# A minibinder at the surface of a Helicobacter beta-lactamase

The target was a beta-lactamase from Helicobacter sp. MIT 01-3238.

Target sequence: MLEKACNDKKDKEIQAATCNVLGGVYLKGKGIFGAGKGVYQNYKKAYEYFKKSCDEIEAQNSQFGCFHLGYLHAQGKGTRQNSYLAKEYYGKACDMGNQGACNIYKDMQ

Starting binder: MELKENMTAEEFLRWGLEEDKKDLKEFQELKKDPEKLREATIEQIKEAPDDNEDFLSRAENDPEFLKKQQEAYEATLKMFIEMLENLLS

Predicted starting complex, target first:
Amino acid sequence: MLEKACNDKKDKEIQAATCNVLGGVYLKGKGIFGAGKGVYQNYKKAYEYFKKSCDEIEAQNSQFGCFHLGYLHAQGKGTRQNSYLAKEYYGKACDMGNQGACNIYKDMQ
Amino acid sequence: MELKENMTAEEFLRWGLEEDKKDLKEFQELKKDPEKLREATIEQIKEAPDDNEDFLSRAENDPEFLKKQQEAYEATLKMFIEMLENLLS
Repeated sequence: MLEKACNDKKDKEIQAATCNVLGGVYLKGKGIFGAGKGVYQNYKKAYEYFKKSCDEIEAQNSQFGCFHLGYLHAQGKGTRQNSYLAKEYYGKACDMGNQGACNIYKDMQ
Repeated sequence: MELKENMTAEEFLRWGLEEDKKDLKEFQELKKDPEKLREATIEQIKEAPDDNEDFLSRAENDPEFLKKQQEAYEATLKMFIEMLENLLS
């Protein structure tokens, strides 16, 4: 049901936000911070939903998917650690107006 | 409000907003006891299916690295809350 909303192209801002929230749910899982969301933490699924938001949906809310891809690449979570790709995705989020990503991008000289 | 199988996208996003607010409040309370926060953070890392052994070792042995992970978690919650409040307003 909710995975279908992440694929539904009717409203790109809603679609991107839904993908971001799904990515966040898998990023956090059932840990103390996850408030019993009913899923186990799964970095590969988190990566897939953030990548869909960042790369496949042209929406303002896609910036948050790009930010989290930068984070996952920087940390090697759900993908191999890669500082070059991390910087690239943080830069993309920055270009979309994500100030947190801009600050991180600037520090990654 | 509880996660339901037949939620609309808007209902799901509103659920996510309320859950992130609860998570942020819980995190901010947990920050008052740094040892409990450390233990909870490390336990969450250990439970990850694709956990990076180097990442876990750094979290256990590098307090500045751990602090940055905790700060990133808090920043992520604040970021999603802002996104959702703007979208749902």

All structures and binding outcomes here come from computation, and none was measured in an experiment.

## The central loop and helix 4

The first variant carried D51→N in the binder's central loop, and the predicted effect on binding was null. Neither side chain touched the target steadily, so the charge removed had no evident partner. The starting design remained the template, meaning the best design so far, on which each edit was made.

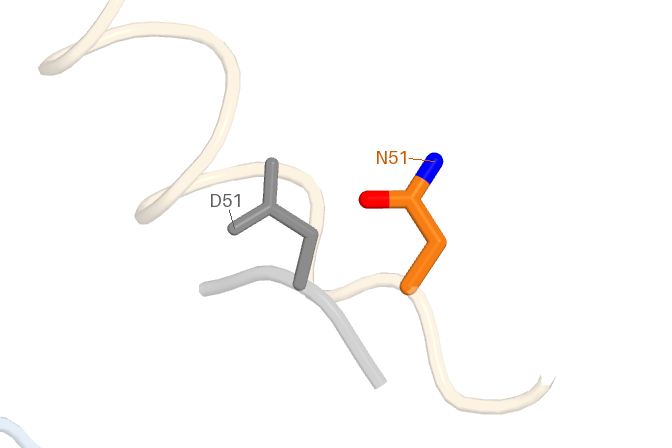
D51→N, with no target residue near enough to draw; close-ups show the old side chain in gray, the new in orange and target residues in blue. In every panel, a dashed line is a polar contact in that particular model; the text counts only contacts that most of the models share.

The verdict on M79→N, in helix 4, was reduced predicted binding. Methionine had packed against the target's F64 and F67. Asparagine still touched both and added a hydrogen bond to target N98, but a short polar amide was probably a poorer partner for aromatic rings than a flexible, nonpolar chain.

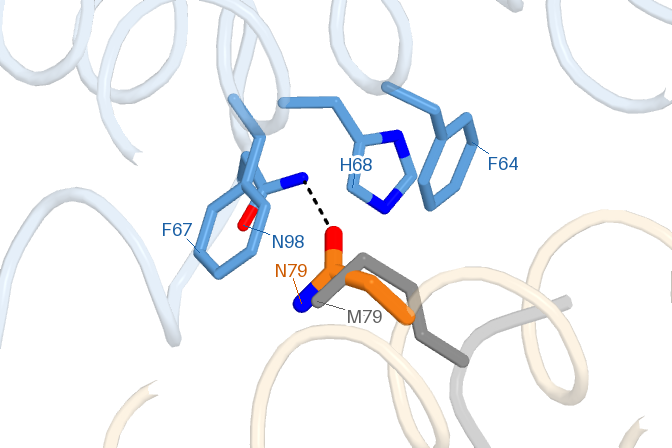
M79→N with target F64, F67, H68 and N98.

With E47→D, in the central loop, predicted affinity stayed at the template's level. Glutamate had no steady partner, whereas aspartate formed a salt bridge with target K30. Water competes for exposed ion pairs, which may explain the lack of benefit; binder Y73 also lost contact with target F33.

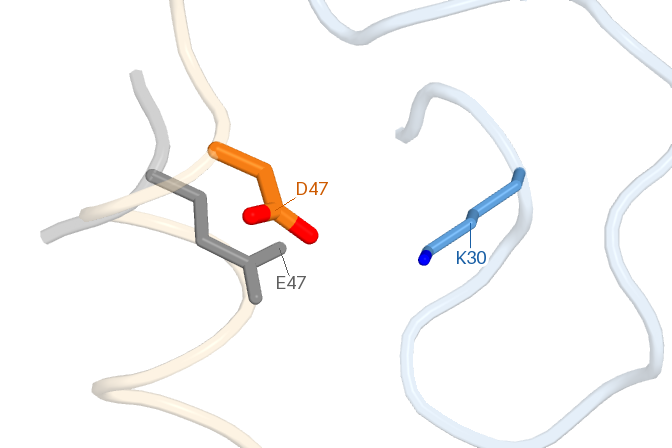
E47→D with target K30.

The computed effect of L84→I, in helix 4, was neutral. Both isomers rested against target V21, suggesting that this hydrophobic contact tolerated either branching pattern.

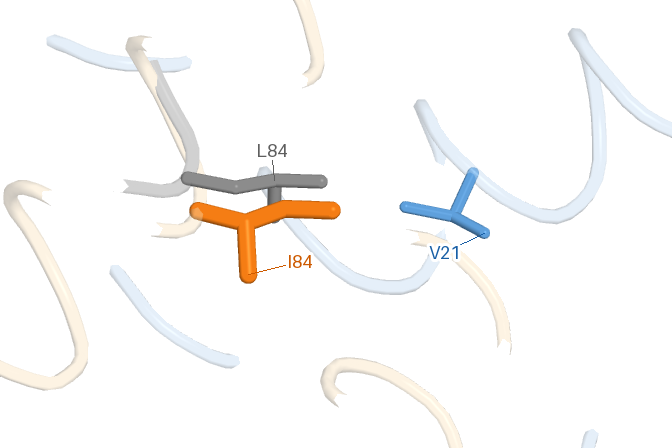
L84→I with target V21.

For M79→S, the verdict was weaker predicted binding. Serine kept contact with target F67 and hydrogen-bonded to target H68, but did not reach F64, and binder T76 lost its own bond to H68. As with asparagine, a new hydrogen bond apparently could not replace methionine's nonpolar bulk.

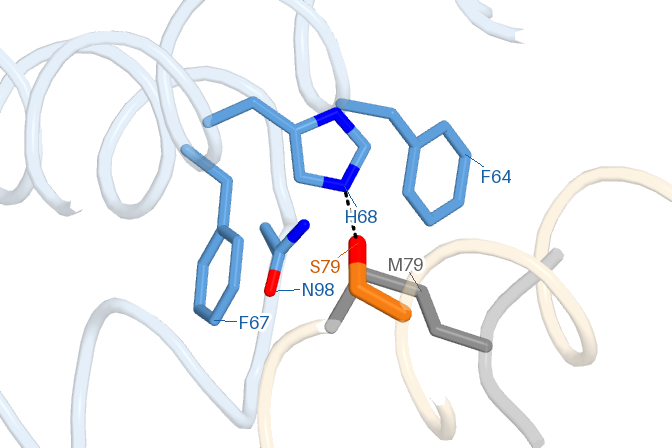
M79→S with target F64, F67, H68 and N98.

## Helices 1 and 4 around target V21 and G24

G16→Y, in helix 1, left modelled affinity about where the template had it. Glycine had only grazed target V21, while tyrosine lay across V21, G24 and V25. Meanwhile binder W15 lost target V25, and binder L37 and Y73 lost target F33, so the ring may have traded contacts rather than added to them.

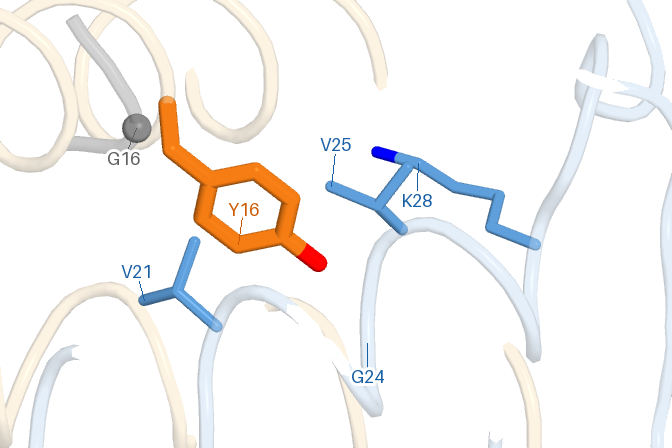
G16→Y with target V21, G24, V25 and K28.

The predicted effect of F80→R, in helix 4, was favorable, and this variant became the template. Phenylalanine had nestled against target N20, G24, F50 and H68. Arginine instead lay against target F64, and the binder shifted on the target. Binder W15 gained target V21, while binder Q44 and A48 engaged target K77. Some contacts disappeared, including the salt bridge from binder D20 to target K28.

Arginine can suit an aromatic face through its long stem and flat, charged tip. With so much rearranged, however, the gain may have owed more to the new pose than to that pairing.

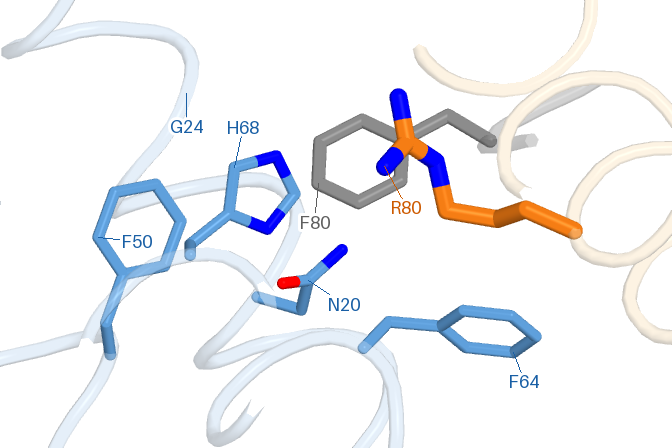
F80→R with target N20, G24, F50, F64 and H68.

## The binder's N-terminal loop

The verdict on M7→G was unchanged predicted binding. Methionine had only brushed the target's M1 and L2, and glycine still brushed M1, so the side chain seemed to contribute little.

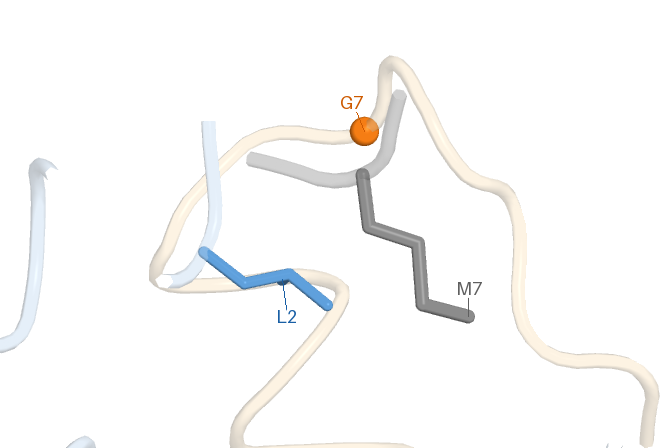
M7→G with target L2.

With M7→L, the template's computed affinity was retained. Leucine made the same glancing contacts as methionine, consistent with a peripheral position indifferent to side-chain size.

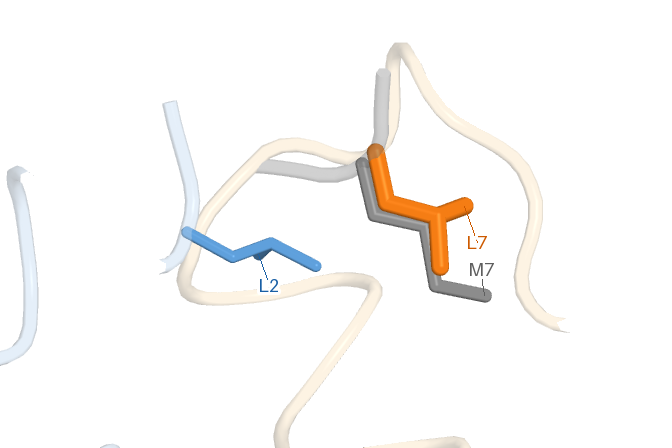
M7→L with target L2.

E5→Y had no clear effect on predicted binding. Glutamate had leaned on target F33, whereas tyrosine merely skimmed target M1, I32 and A35. The added ring found no firm seat, and the lost contact appeared dispensable.

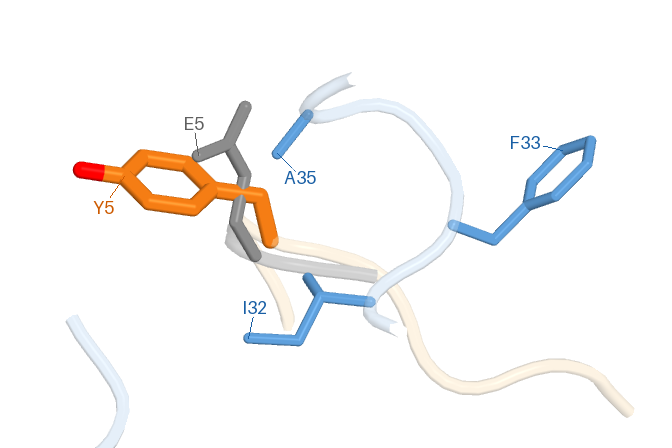
E5→Y with target I32, F33 and A35.

## Helix 2 and the central loop against target G76 to Q81

The verdict on P49→D was improved predicted binding, and the edit joined R80 in the template. Proline had rested on target Y43. Aspartate formed a main-chain hydrogen bond with target G76, and its side chain bonded to the backbone of target G78. Binder D50 also paired with the G76 backbone, and binder E47 engaged target Y43 and K77, although binder A48 left K77.

Proline has no amide hydrogen to donate and restricts backbone geometry. Replacing it plausibly let the two loops pair, with the short carboxylate well suited to accepting a hydrogen bond from the target's main chain.

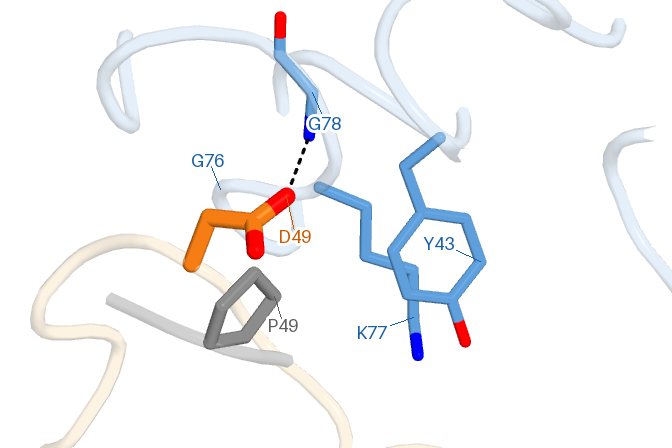
P49→D with target Y43, G76, K77 and G78.

With Q44→E, in helix 2, predicted affinity matched the template's. The backbone-mediated hydrogen bond to target K77 survived, and glutamate added a bond to target Y71. That addition may only have repaid the cost of shielding a charge from water.

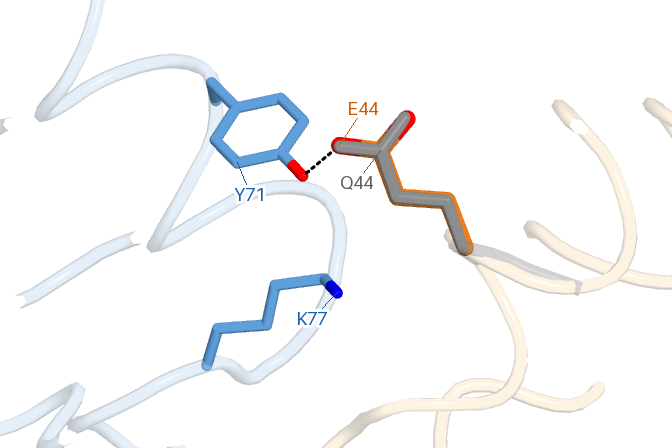
Q44→E with target Y71 and K77.

The modelled effect of D50→E on binding was null. Both residues paired with the backbone of target G76 and packed against target G76 and R80. The longer glutamate reached target T79 but gave up the hydrogen bond to the backbone of target Q81, apparently an even exchange.

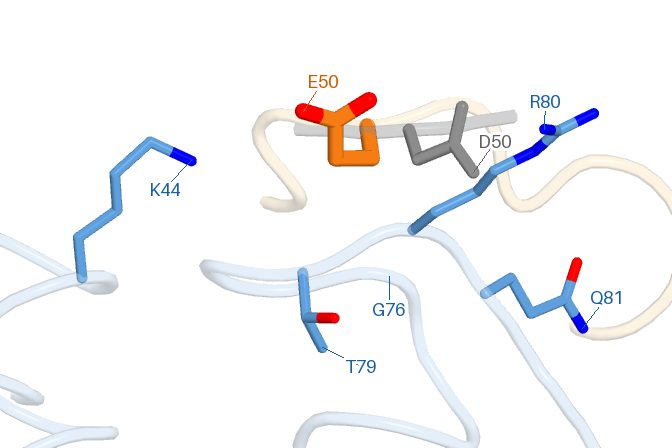
D50→E with target K44, G76, T79, R80 and Q81.

## The target-facing sides of helices 4 and 3

For A75→D, in helix 4, the verdict was unchanged predicted binding. Neither residue had a steady target partner, so the new charge probably stayed in solvent.

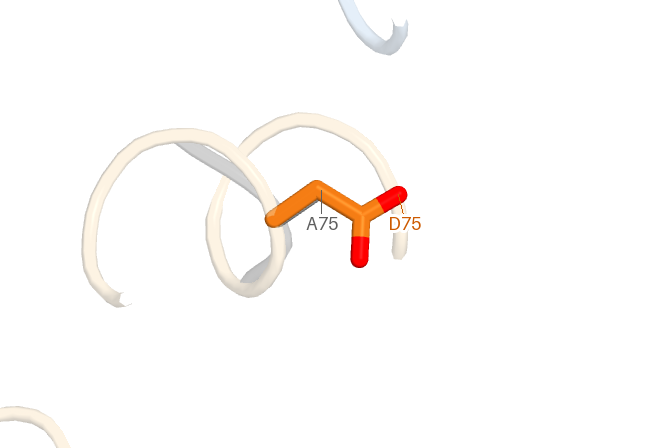
A75→D, with no target residue close enough to draw.

M83→N, further along that helix, retained the template's predicted affinity. Methionine had touched target Q60, N61 and F64, while asparagine kept only F64. The contacts did not explain why this loss was tolerated when the same substitution at position 79, in the earlier pose, was not.

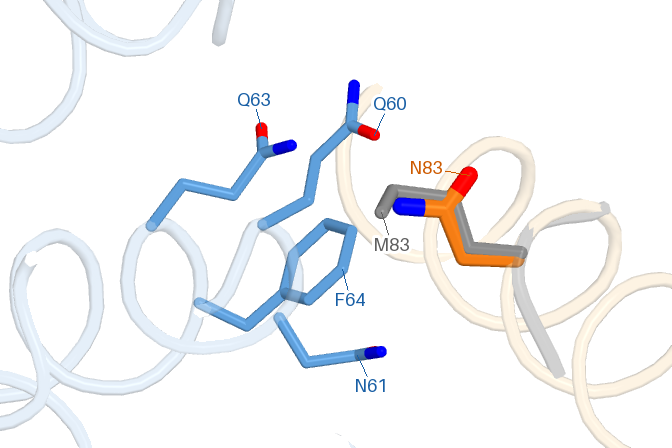
M83→N with target Q60, N61, Q63 and F64.

The predicted effect of F55→L, in helix 3, was unfavorable. Phenylalanine had covered target A74 and Q75, but leucine reached only Q75. Binder E47 also lost its packing on target Y43 and its hydrogen bond to K77. The broad ring may therefore have both filled this site and braced the neighboring loop.

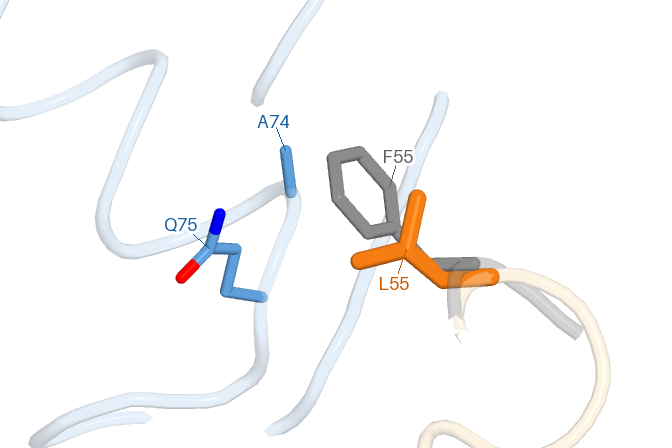
F55→L with target A74 and Q75.

## What the target asked of a binder

The best design combined F80→R and P49→D. It was predicted to bind far better than the starting design, and its interface was modelled with confidence.

Final binder: MELKENMTAEEFLRWGLEEDKKDLKEFQELKKDPEKLREATIEQIKEADDDNEDFLSRAENDPEFLKKQQEAYEATLKMRIEMLENLLS

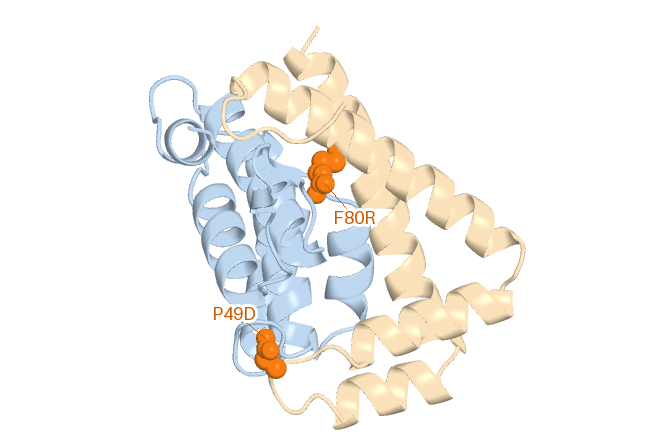
The final complex, with the target in pale blue, the binder in pale orange and side chains changed from the start as orange spheres.

The predictions favored a binder loop able to pair with the target's backbone from G76 to Q81, with aspartate rather than proline at binder position 49 and either acidic residue at 50. Beside it, they favored the aromatic F55 against target A74 and Q75. On helix 4, they favored arginine at 80 and nonpolar methionine at 79, both against target F64, although 79 was varied only before the pose shifted.

Binder F12, L13 and W15 covered the target's hydrophobic surface from I14 to V25, and binder E19, D23 and K68 formed salt bridges with target K30, K28 and D107, respectively. These positions were never edited, so their importance was inferred from contacts alone.

The substitutions tried at binder positions 5, 7, 16, 44, 47, 51, 75, 83 and 84 made little predicted difference, even when they added a hydrogen bond or salt bridge. The predictions argued against shrinking F55 to leucine, and against exchanging the nonpolar packing of M79 for a short polar side chain.